# Minibinder mutations against a Vibrionales OmpR/PhoB-type domain

The target is an OmpR/PhoB-type domain-containing protein from Vibrionales.

Target sequence: MNTDSYPVIEGERLEQNEVLEVSGKVIELNTKLIRNLENGYVVGTMPLAYRKIILFMNRHRGQLFSVRQLKSIGWEGERVTNSSVIVAISEIRSILGDGLILTITGEGYVFQP

Starting binder sequence: QINKSQIKFLKKILKDFIKLGEGGSDDFKSFYKELKKHAKGGSPSFPNFDEDTVIKLLASAKKDYAANNADDDDDDDDEEEELE

Folding the sequences together gives this model.
């Protein structure tokens, strides 16, 4: 009856204008461009699957996501491997900093900015 | 040629790979294909590496992980009963 955790809601979709401001950067679903928050200059790019993953995890900060769940979020019906998720998380860490995503051994990942 | 920064980045990926149970030989073939795809895409984060180097780093990471878990010096995956 009482649910203290917030599981991922099936069918949940990101908004077209979904945005995350973190580590001095702006990540947006609608563009691969990463911008500096202060001056708006482009500082890099992020693939669509990675943007889906981090924006979805941002909606559910502190929630544990399994590799399978993140695979489904980032690539939906595409045939990708668990390695695709592990690499994606590592590249997101490289862009945004090591302290935002926590690896939970045997379980998955948590976004905790 | 792989520099120290690229090796460190690759070791972080391999640590997650091991922590999440992705350590078998079939998993390695999939992992190496993924690394090659990113290297071809010109990712600034990904090393230009050969397969033999990745196999050696994976083997080293597996040994390091096993040794650390025997002594349990990694707080985020504390699985040893005798610590409590």
């Amino acid at each position: 009856m009482n649910t203290d955790s917030y599981p991922v809601i099936e069918g949940e979709r990101l908004e077209q204008n979904e945005v995350l401001e973190v580590s001095g950067k702006v990540i947006e679903l609608n563009t691969k461009l990463i911008r500096n928050l202060e001056n708006g200059y482009v500082v890099g790019t992020m693939p669509l699957a990675y943007r889906k993953i981090i924006l979805f995890m941002n909606r559910h900060r502190g929630q544990l996501f399994s590799v399978r769940q993140l695979k489904s979020i980032g690539w939906e019906g595409e045939r990708v491997t668990n390695s695709s998720v592990i690499v994606a998380i590592s590249e997101i860490r490289s862009i945004l900093g090591d302290g935002l995503i926590l690896t939970i051994t045997g379980e998955g990942y948590v976004f905790q900015p | 040629q792989i520099n120290k920064s690229q090796i460190k980045f690759l070791k972080k990926i391999l640590k997650d790979f091991i922590k999440l149970g992705e350590g078998g030989s079939d998993d390695f073939k999939s992992f190496y294909k993924e690394l090659k795809k990113h290297a071809k895409g010109g990712s600034p984060s990904f090393p230009n590496f050969d397969e033999d180097t990745v196999i050696k780093l994976l083997a080293s990471a597996k040994k390091d992980y096993a040794a650390n878990n025997a002594d349990d010096d990694d707080d985020d995956d504390d699985e040893e009963e005798e610590l409590e």

All structures and binding effects here are model predictions, and experiments might show otherwise.

## The binder's first helix and the Phe46 loop

The mutant with L20H and F46D is predicted to bind far more weakly than the starting design. Binder Leu20, in the first helix, originally rests against target Thr103, Gly108 and Tyr109, while loop residue Phe46 covers target Val87 and Glu91. The mutant cannot be placed reliably on the target, plausibly because both hydrophobic side chains become polar.

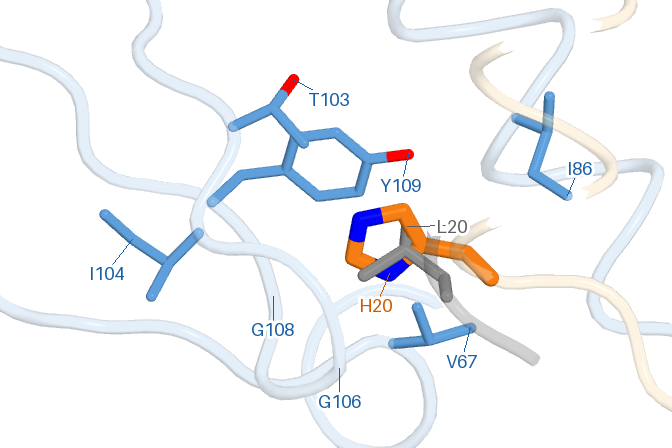
L20H near target Thr103, Gly108 and Tyr109, with the old side chain gray, the new one orange and target residues blue. In every panel, a dashed line is a polar contact in that particular model; the text follows the consensus of the predictions, so the two can differ.

I13V and S30D leave the binder's predicted hold much tighter. The smaller Val13 only grazes target Ile86 and Ser90, where isoleucine pressed against Ser90. In the binder's second helix, Asp30 settles against target Thr81, and the Phe31 backbone gains a hydrogen bond to target Ser83. The helices may seat better, though neither mutation can be credited alone. Both are carried forward.

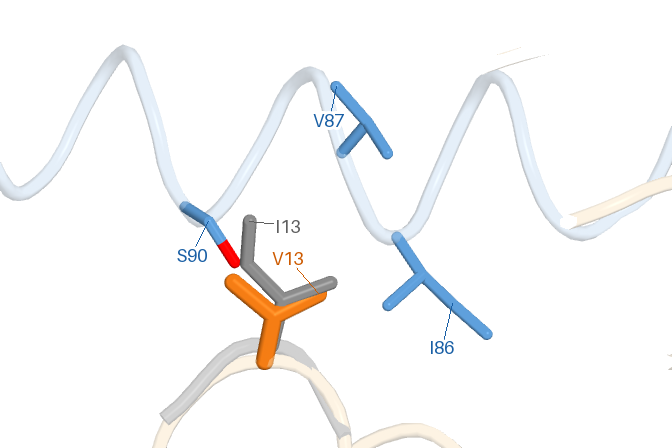
I13V beside target Ile86, Val87 and Ser90.

When F46Y and D72A modify the binder, its computed affinity falls below that of the best design so far. Tyr46 still meets target Val87 and Glu91, and binder position 72 has no lasting contact either way. Binder Glu34 loses its packing against target Ser83, but the contacts at the mutated sites do not explain the decline.

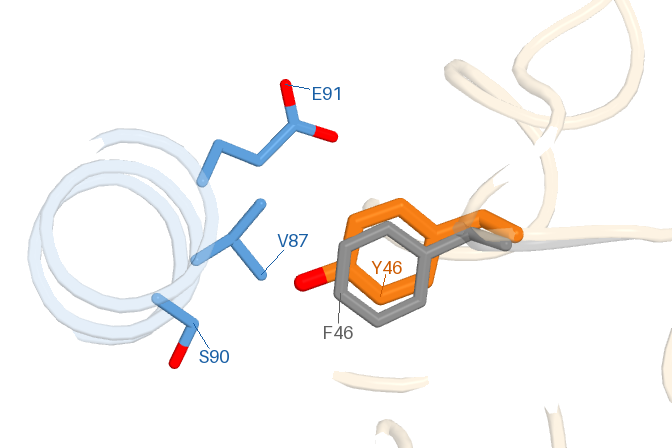
F46Y beside target Val87, Ser90 and Glu91.

With S43K, F46Y and D71K, the binder is expected to rank far below the best design so far. Lys43 loses serine's hydrogen bond to target Glu91 and forms no salt bridge instead. Tyr46 keeps target Glu91 but leaves Val87, suggesting a displaced loop. Binder position 71 stays out of the interface.

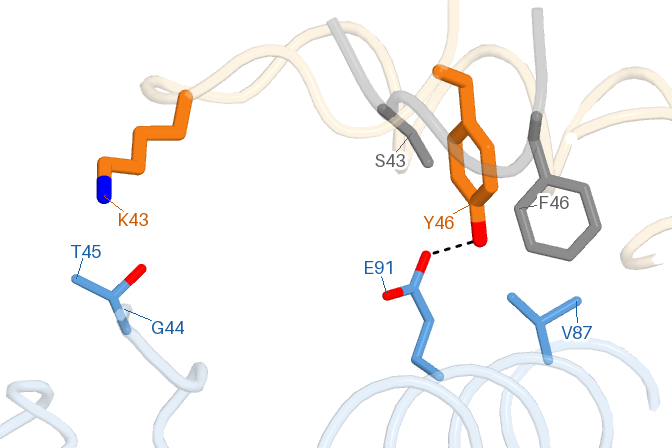
F46Y and S43K near target Thr45, Val87 and Glu91.

Owing to K19A, L20K and F46V, the modelled complex weakens greatly, and no reliable binding arrangement emerges. Binder Lys19 normally lies along target Thr103 and Thr105, with a backbone hydrogen bond to Gly106. Trimming it and Phe46 while putting a charge at position 20 probably sacrifices too much nonpolar packing.

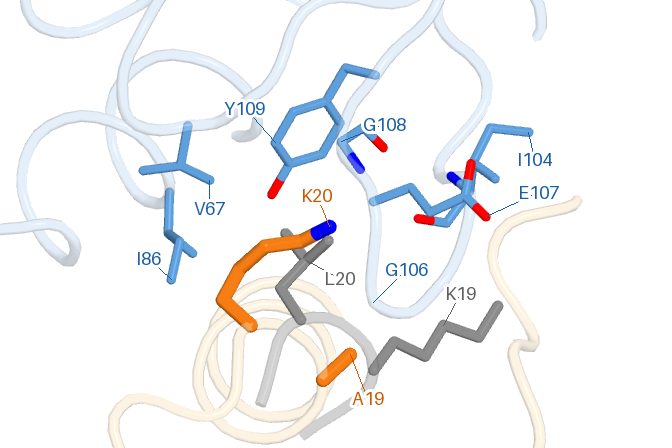
L20K and K19A near target Ile86, Gly106, Gly108 and Tyr109.

Following F9T and F46V, predicted binding is sharply reduced. Binder Phe9, in the first helix, covers target Ser90 and Ser94, whereas threonine hardly reaches Ser90. Val46 no longer meets target Val87. New contacts between binder His38 and target Tyr50 apparently cannot replace the broad aromatic surfaces.

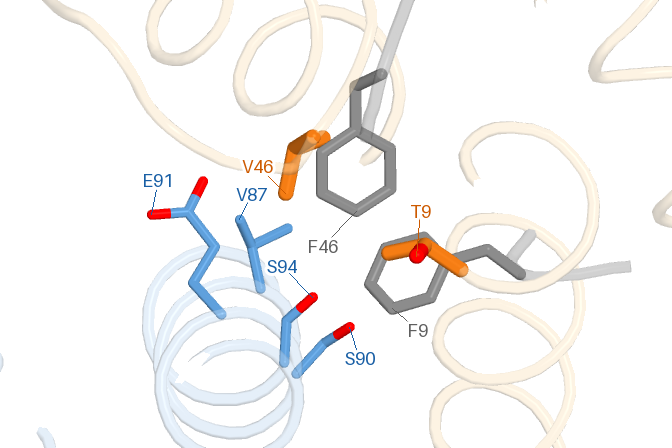
F46V and F9T near target Val87, Ser90, Glu91 and Ser94.

## The rim of the interface and beyond

The mutant with K19E, E22W and D30Y is a far weaker predicted binder than the best design so far, with no dependable placement. Beforehand, binder Glu22 hydrogen-bonds to target Asn82, and Asp30 touches target Thr81. Bulky rings may fit this polar edge poorly, although the charge reversal at position 19 could also be responsible.

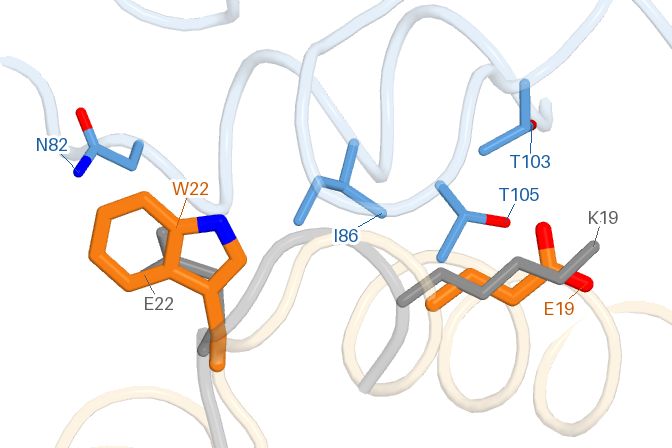
K19E and E22W near target Asn82, Ile86, Thr103 and Thr105.

N3T, G41A and D72A leave the computed hold tighter, and all three are carried forward. None of these positions engages the target steadily, before or after, and binder His38 and Ser43 even lose hydrogen bonds to target Glu91. The contacts therefore do not explain the gain. Alanine may stabilize the second helix better than Gly41, but that effect is not isolated.

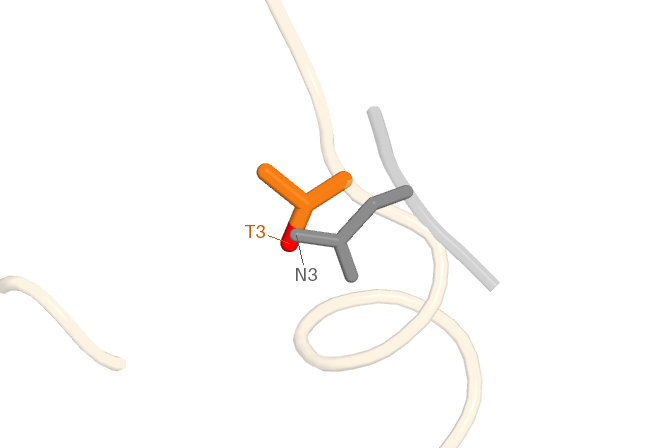
N3T, with no target residue close enough to be drawn.

## The first helix opposite target Ser83, Asp98 and Thr105

When K12R, F17H and A70G are introduced, predicted affinity falls steeply. Arg12 preserves the salt bridge to target Asp98, and position 70 remains uninvolved. His17 engages target Ser83 and Ile86 more closely than phenylalanine, hydrogen-bonding to Ser83. However, binder Phe9 and Phe31 lose packing against target Ser94 and Ser83, respectively, which may outweigh the new bond.

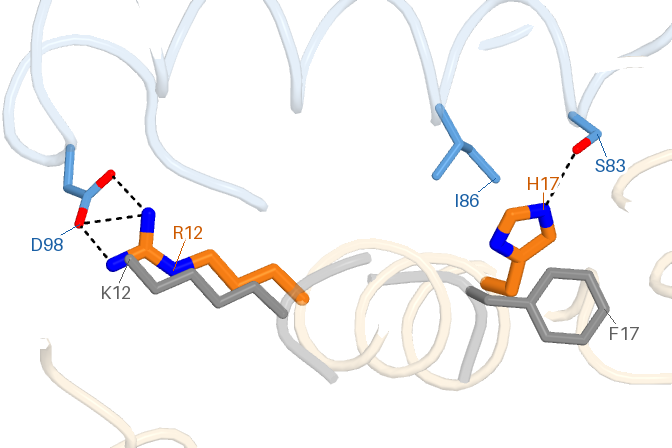
K12R and F17H near target Ser83, Ile86 and Asp98.

With L10V and K12R, predicted binding ranks far below that of the best design so far. The salt bridge to target Asp98 again survives, and position 10 has no stable target contact either way. Binder Phe46 slips off target Glu91. Valine's low helix propensity or arginine's different shape might contribute, but the contacts offer little explanation.

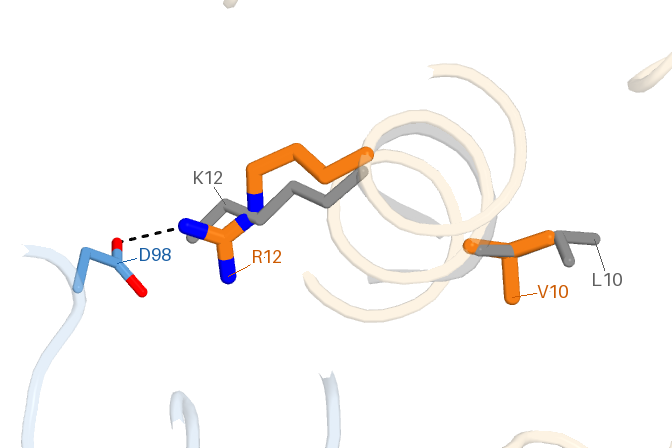
K12R and L10V, shown with target Asp98.

Owing to F17H, K19A and D71K, the modelled complex weakens substantially. Ala19 retains the backbone bond to target Gly106 but loses contact with Thr103 and Thr105. His17, like phenylalanine, only brushes target Ser83 and Ile86, and Lys71 finds no steady partner.

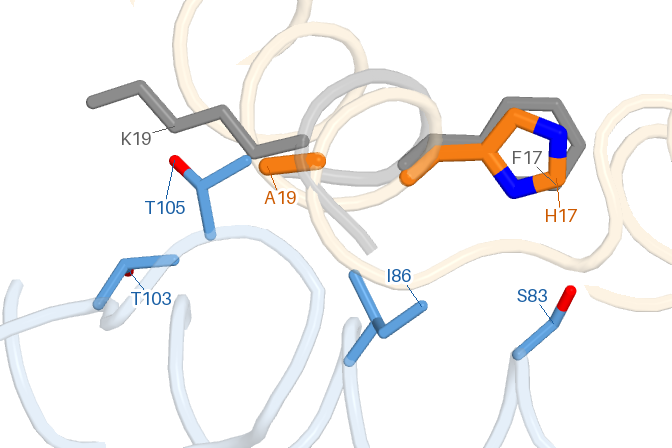
K19A and F17H near target Ser83, Ile86, Thr103 and Thr105.

Following K19A and F46Y, predicted binding is essentially unaltered, and the pair is not kept. Ala19 loses target Thr103 but keeps Thr105 and Gly106, while Tyr46 retains the ring's packing and adds a hydrogen bond to target Ser90. Either both mutations are tolerated here or their effects cancel.

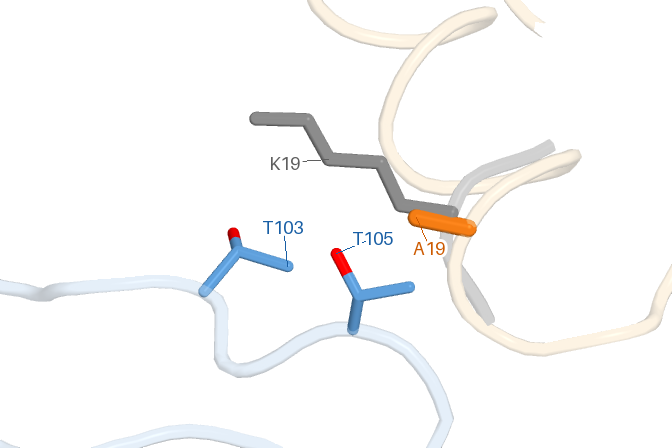
K19A beside target Thr103 and Thr105.

The mutant with F17H and K19A is predicted to bind far more weakly than the best design so far. Ala19 makes the same contacts as in the preceding mutant, which casts suspicion on His17, though it is never tested alone. Because both rings merely skim target Ser83 and Ile86, Phe17 may matter chiefly for the binder's own packing.

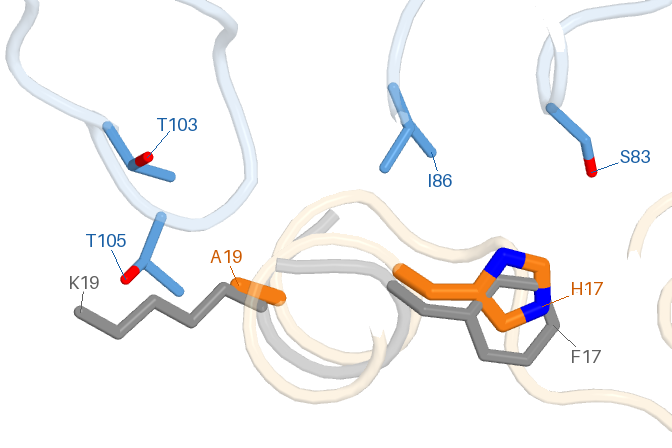
K19A and F17H, shown with target Ser83, Ile86, Thr103 and Thr105.

## The target surface around Ile86 and Tyr109

L20E and S43R leave the predicted hold much looser. Glu20 touches target Val67 and Ile86 but abandons Thr103, Gly108 and Tyr109, and binder Asp16 also loses target Tyr109. Arg43 gains a salt bridge to target Glu91 and hydrogen bonds to Thr45, seemingly too little to offset a charge in leucine's place.

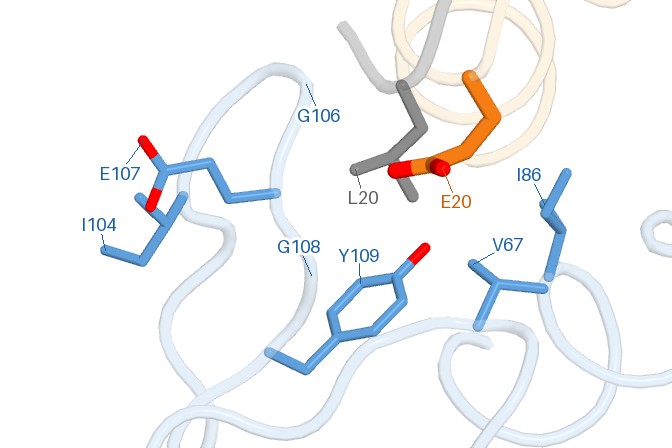
L20E near target Val67, Ile86, Gly108 and Tyr109.

When V13L, L20A and L83I modify the binder, computed affinity drops sharply. Leu13 gains packing against target Ile86 and Val87, and binder position 83 remains free of the target. Ala20 reaches only target Ile86, suggesting that this site needs bulk as well as nonpolar character.

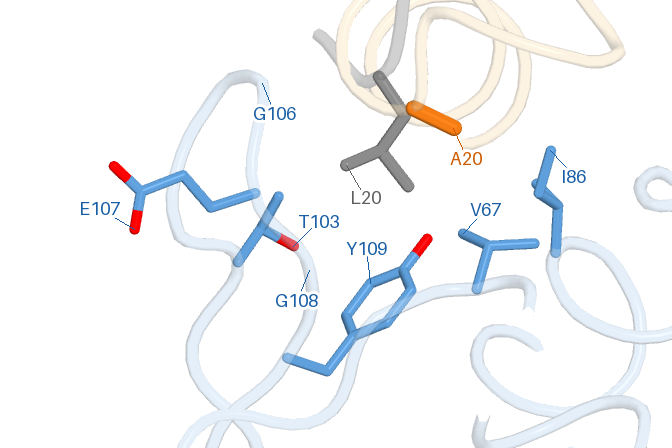
L20A near target Ile86, Thr103, Gly108 and Tyr109.

## The second helix opposite target Ser84 and Val87

With K19G, E34D and E81F, the binder is expected to rank far below the best design so far. The shorter Asp34 hydrogen-bonds to target Thr81 and Ser84 but lacks glutamate's packing along Ser83, Ser84 and Val87. Gly19 keeps only the backbone bond to target Gly106 and may loosen its helix. Binder Phe81 makes no lasting contact.

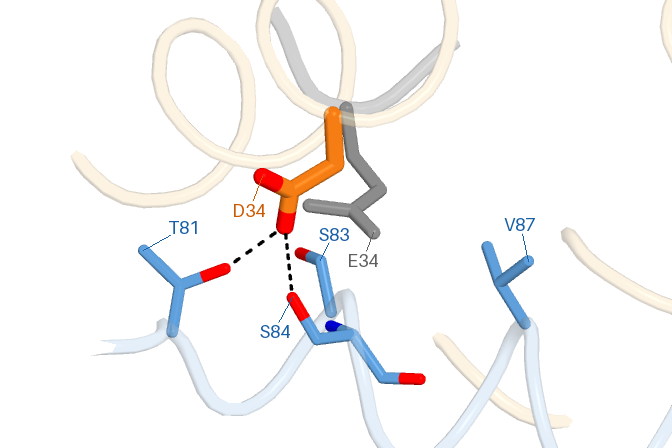
E34D beside target Thr81, Ser83, Ser84 and Val87.

Owing to H38F and D74H, the modelled complex weakens greatly. Phe38 still rests on target Val87, while position 74 loses a faint contact with target Thr105. Binder Asp30, Glu34 and Phe46 lose packing against target Thr81, Val87 and Glu91, respectively, hinting that this side of the binder shifts.

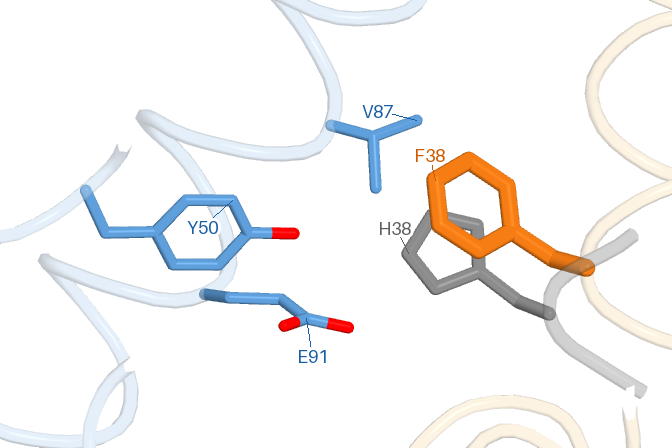
H38F beside target Tyr50, Val87 and Glu91.

Following V13H, F17S and H38R, predicted binding is greatly reduced, and the binder's placement becomes uncertain. The original side chains all lie near target Ile86 or Val87, a nonpolar patch probably ill suited to these polar and charged replacements.

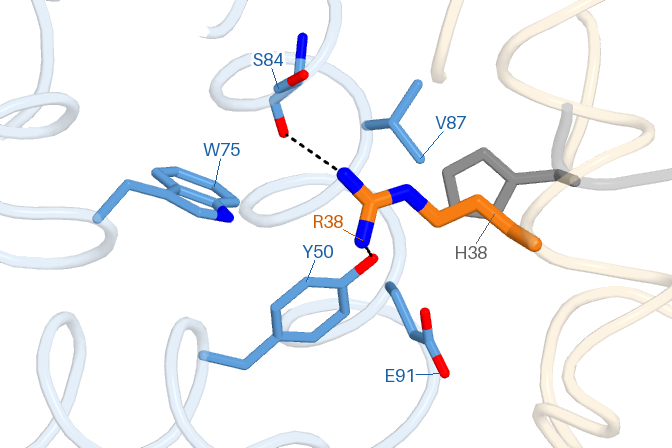
H38R near target Tyr50, Trp75, Val87 and Glu91.

## The interface as a whole

The best design overall carries N3T, I13V, S30D, G41A and D72A. It is predicted to bind far better than the starting design, with a confidently modelled interface.

Final binder sequence: QITKSQIKFLKKVLKDFIKLGEGGSDDFKDFYKELKKHAKAGSPSFPNFDEDTVIKLLASAKKDYAANNADADDDDDDEEEELE

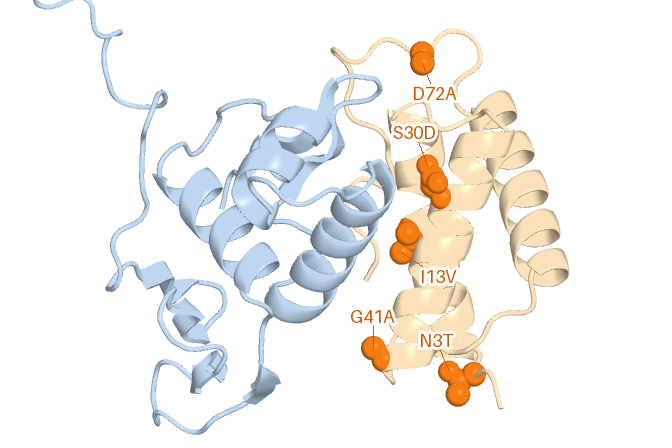
The final complex, with the target pale blue, the binder pale orange and side chains that differ from the start as orange spheres.

The predictions favor a binder that spans the target's Asn82–Ser94 helix and its Thr103–Tyr109 strands and loop, although every preference is inferred from combined mutations. Binder position 20 suits a sizeable aliphatic side chain such as leucine, linking target Ile86 to Thr103, Gly108 and Tyr109. Binder positions 9 and 46 suit aromatic rings along the target helix, with phenylalanine also retained at 17 and histidine at 38. Val13 with Asp30 is favored, as is Thr3 with Ala41 and Ala72.

Polar contacts surround this packing. Binder Lys12 and Asp16 pair with target Asp98 and Arg93, binder Glu22 and Glu34 hydrogen-bond to target Asn82 and Ser84, and the backbone at binder position 19 meets target Gly106. The predictions disfavor combinations that make position 20 small, polar or charged, remove the rings at 9 and 46, make position 17 polar, or give up established packing for new hydrogen bonds.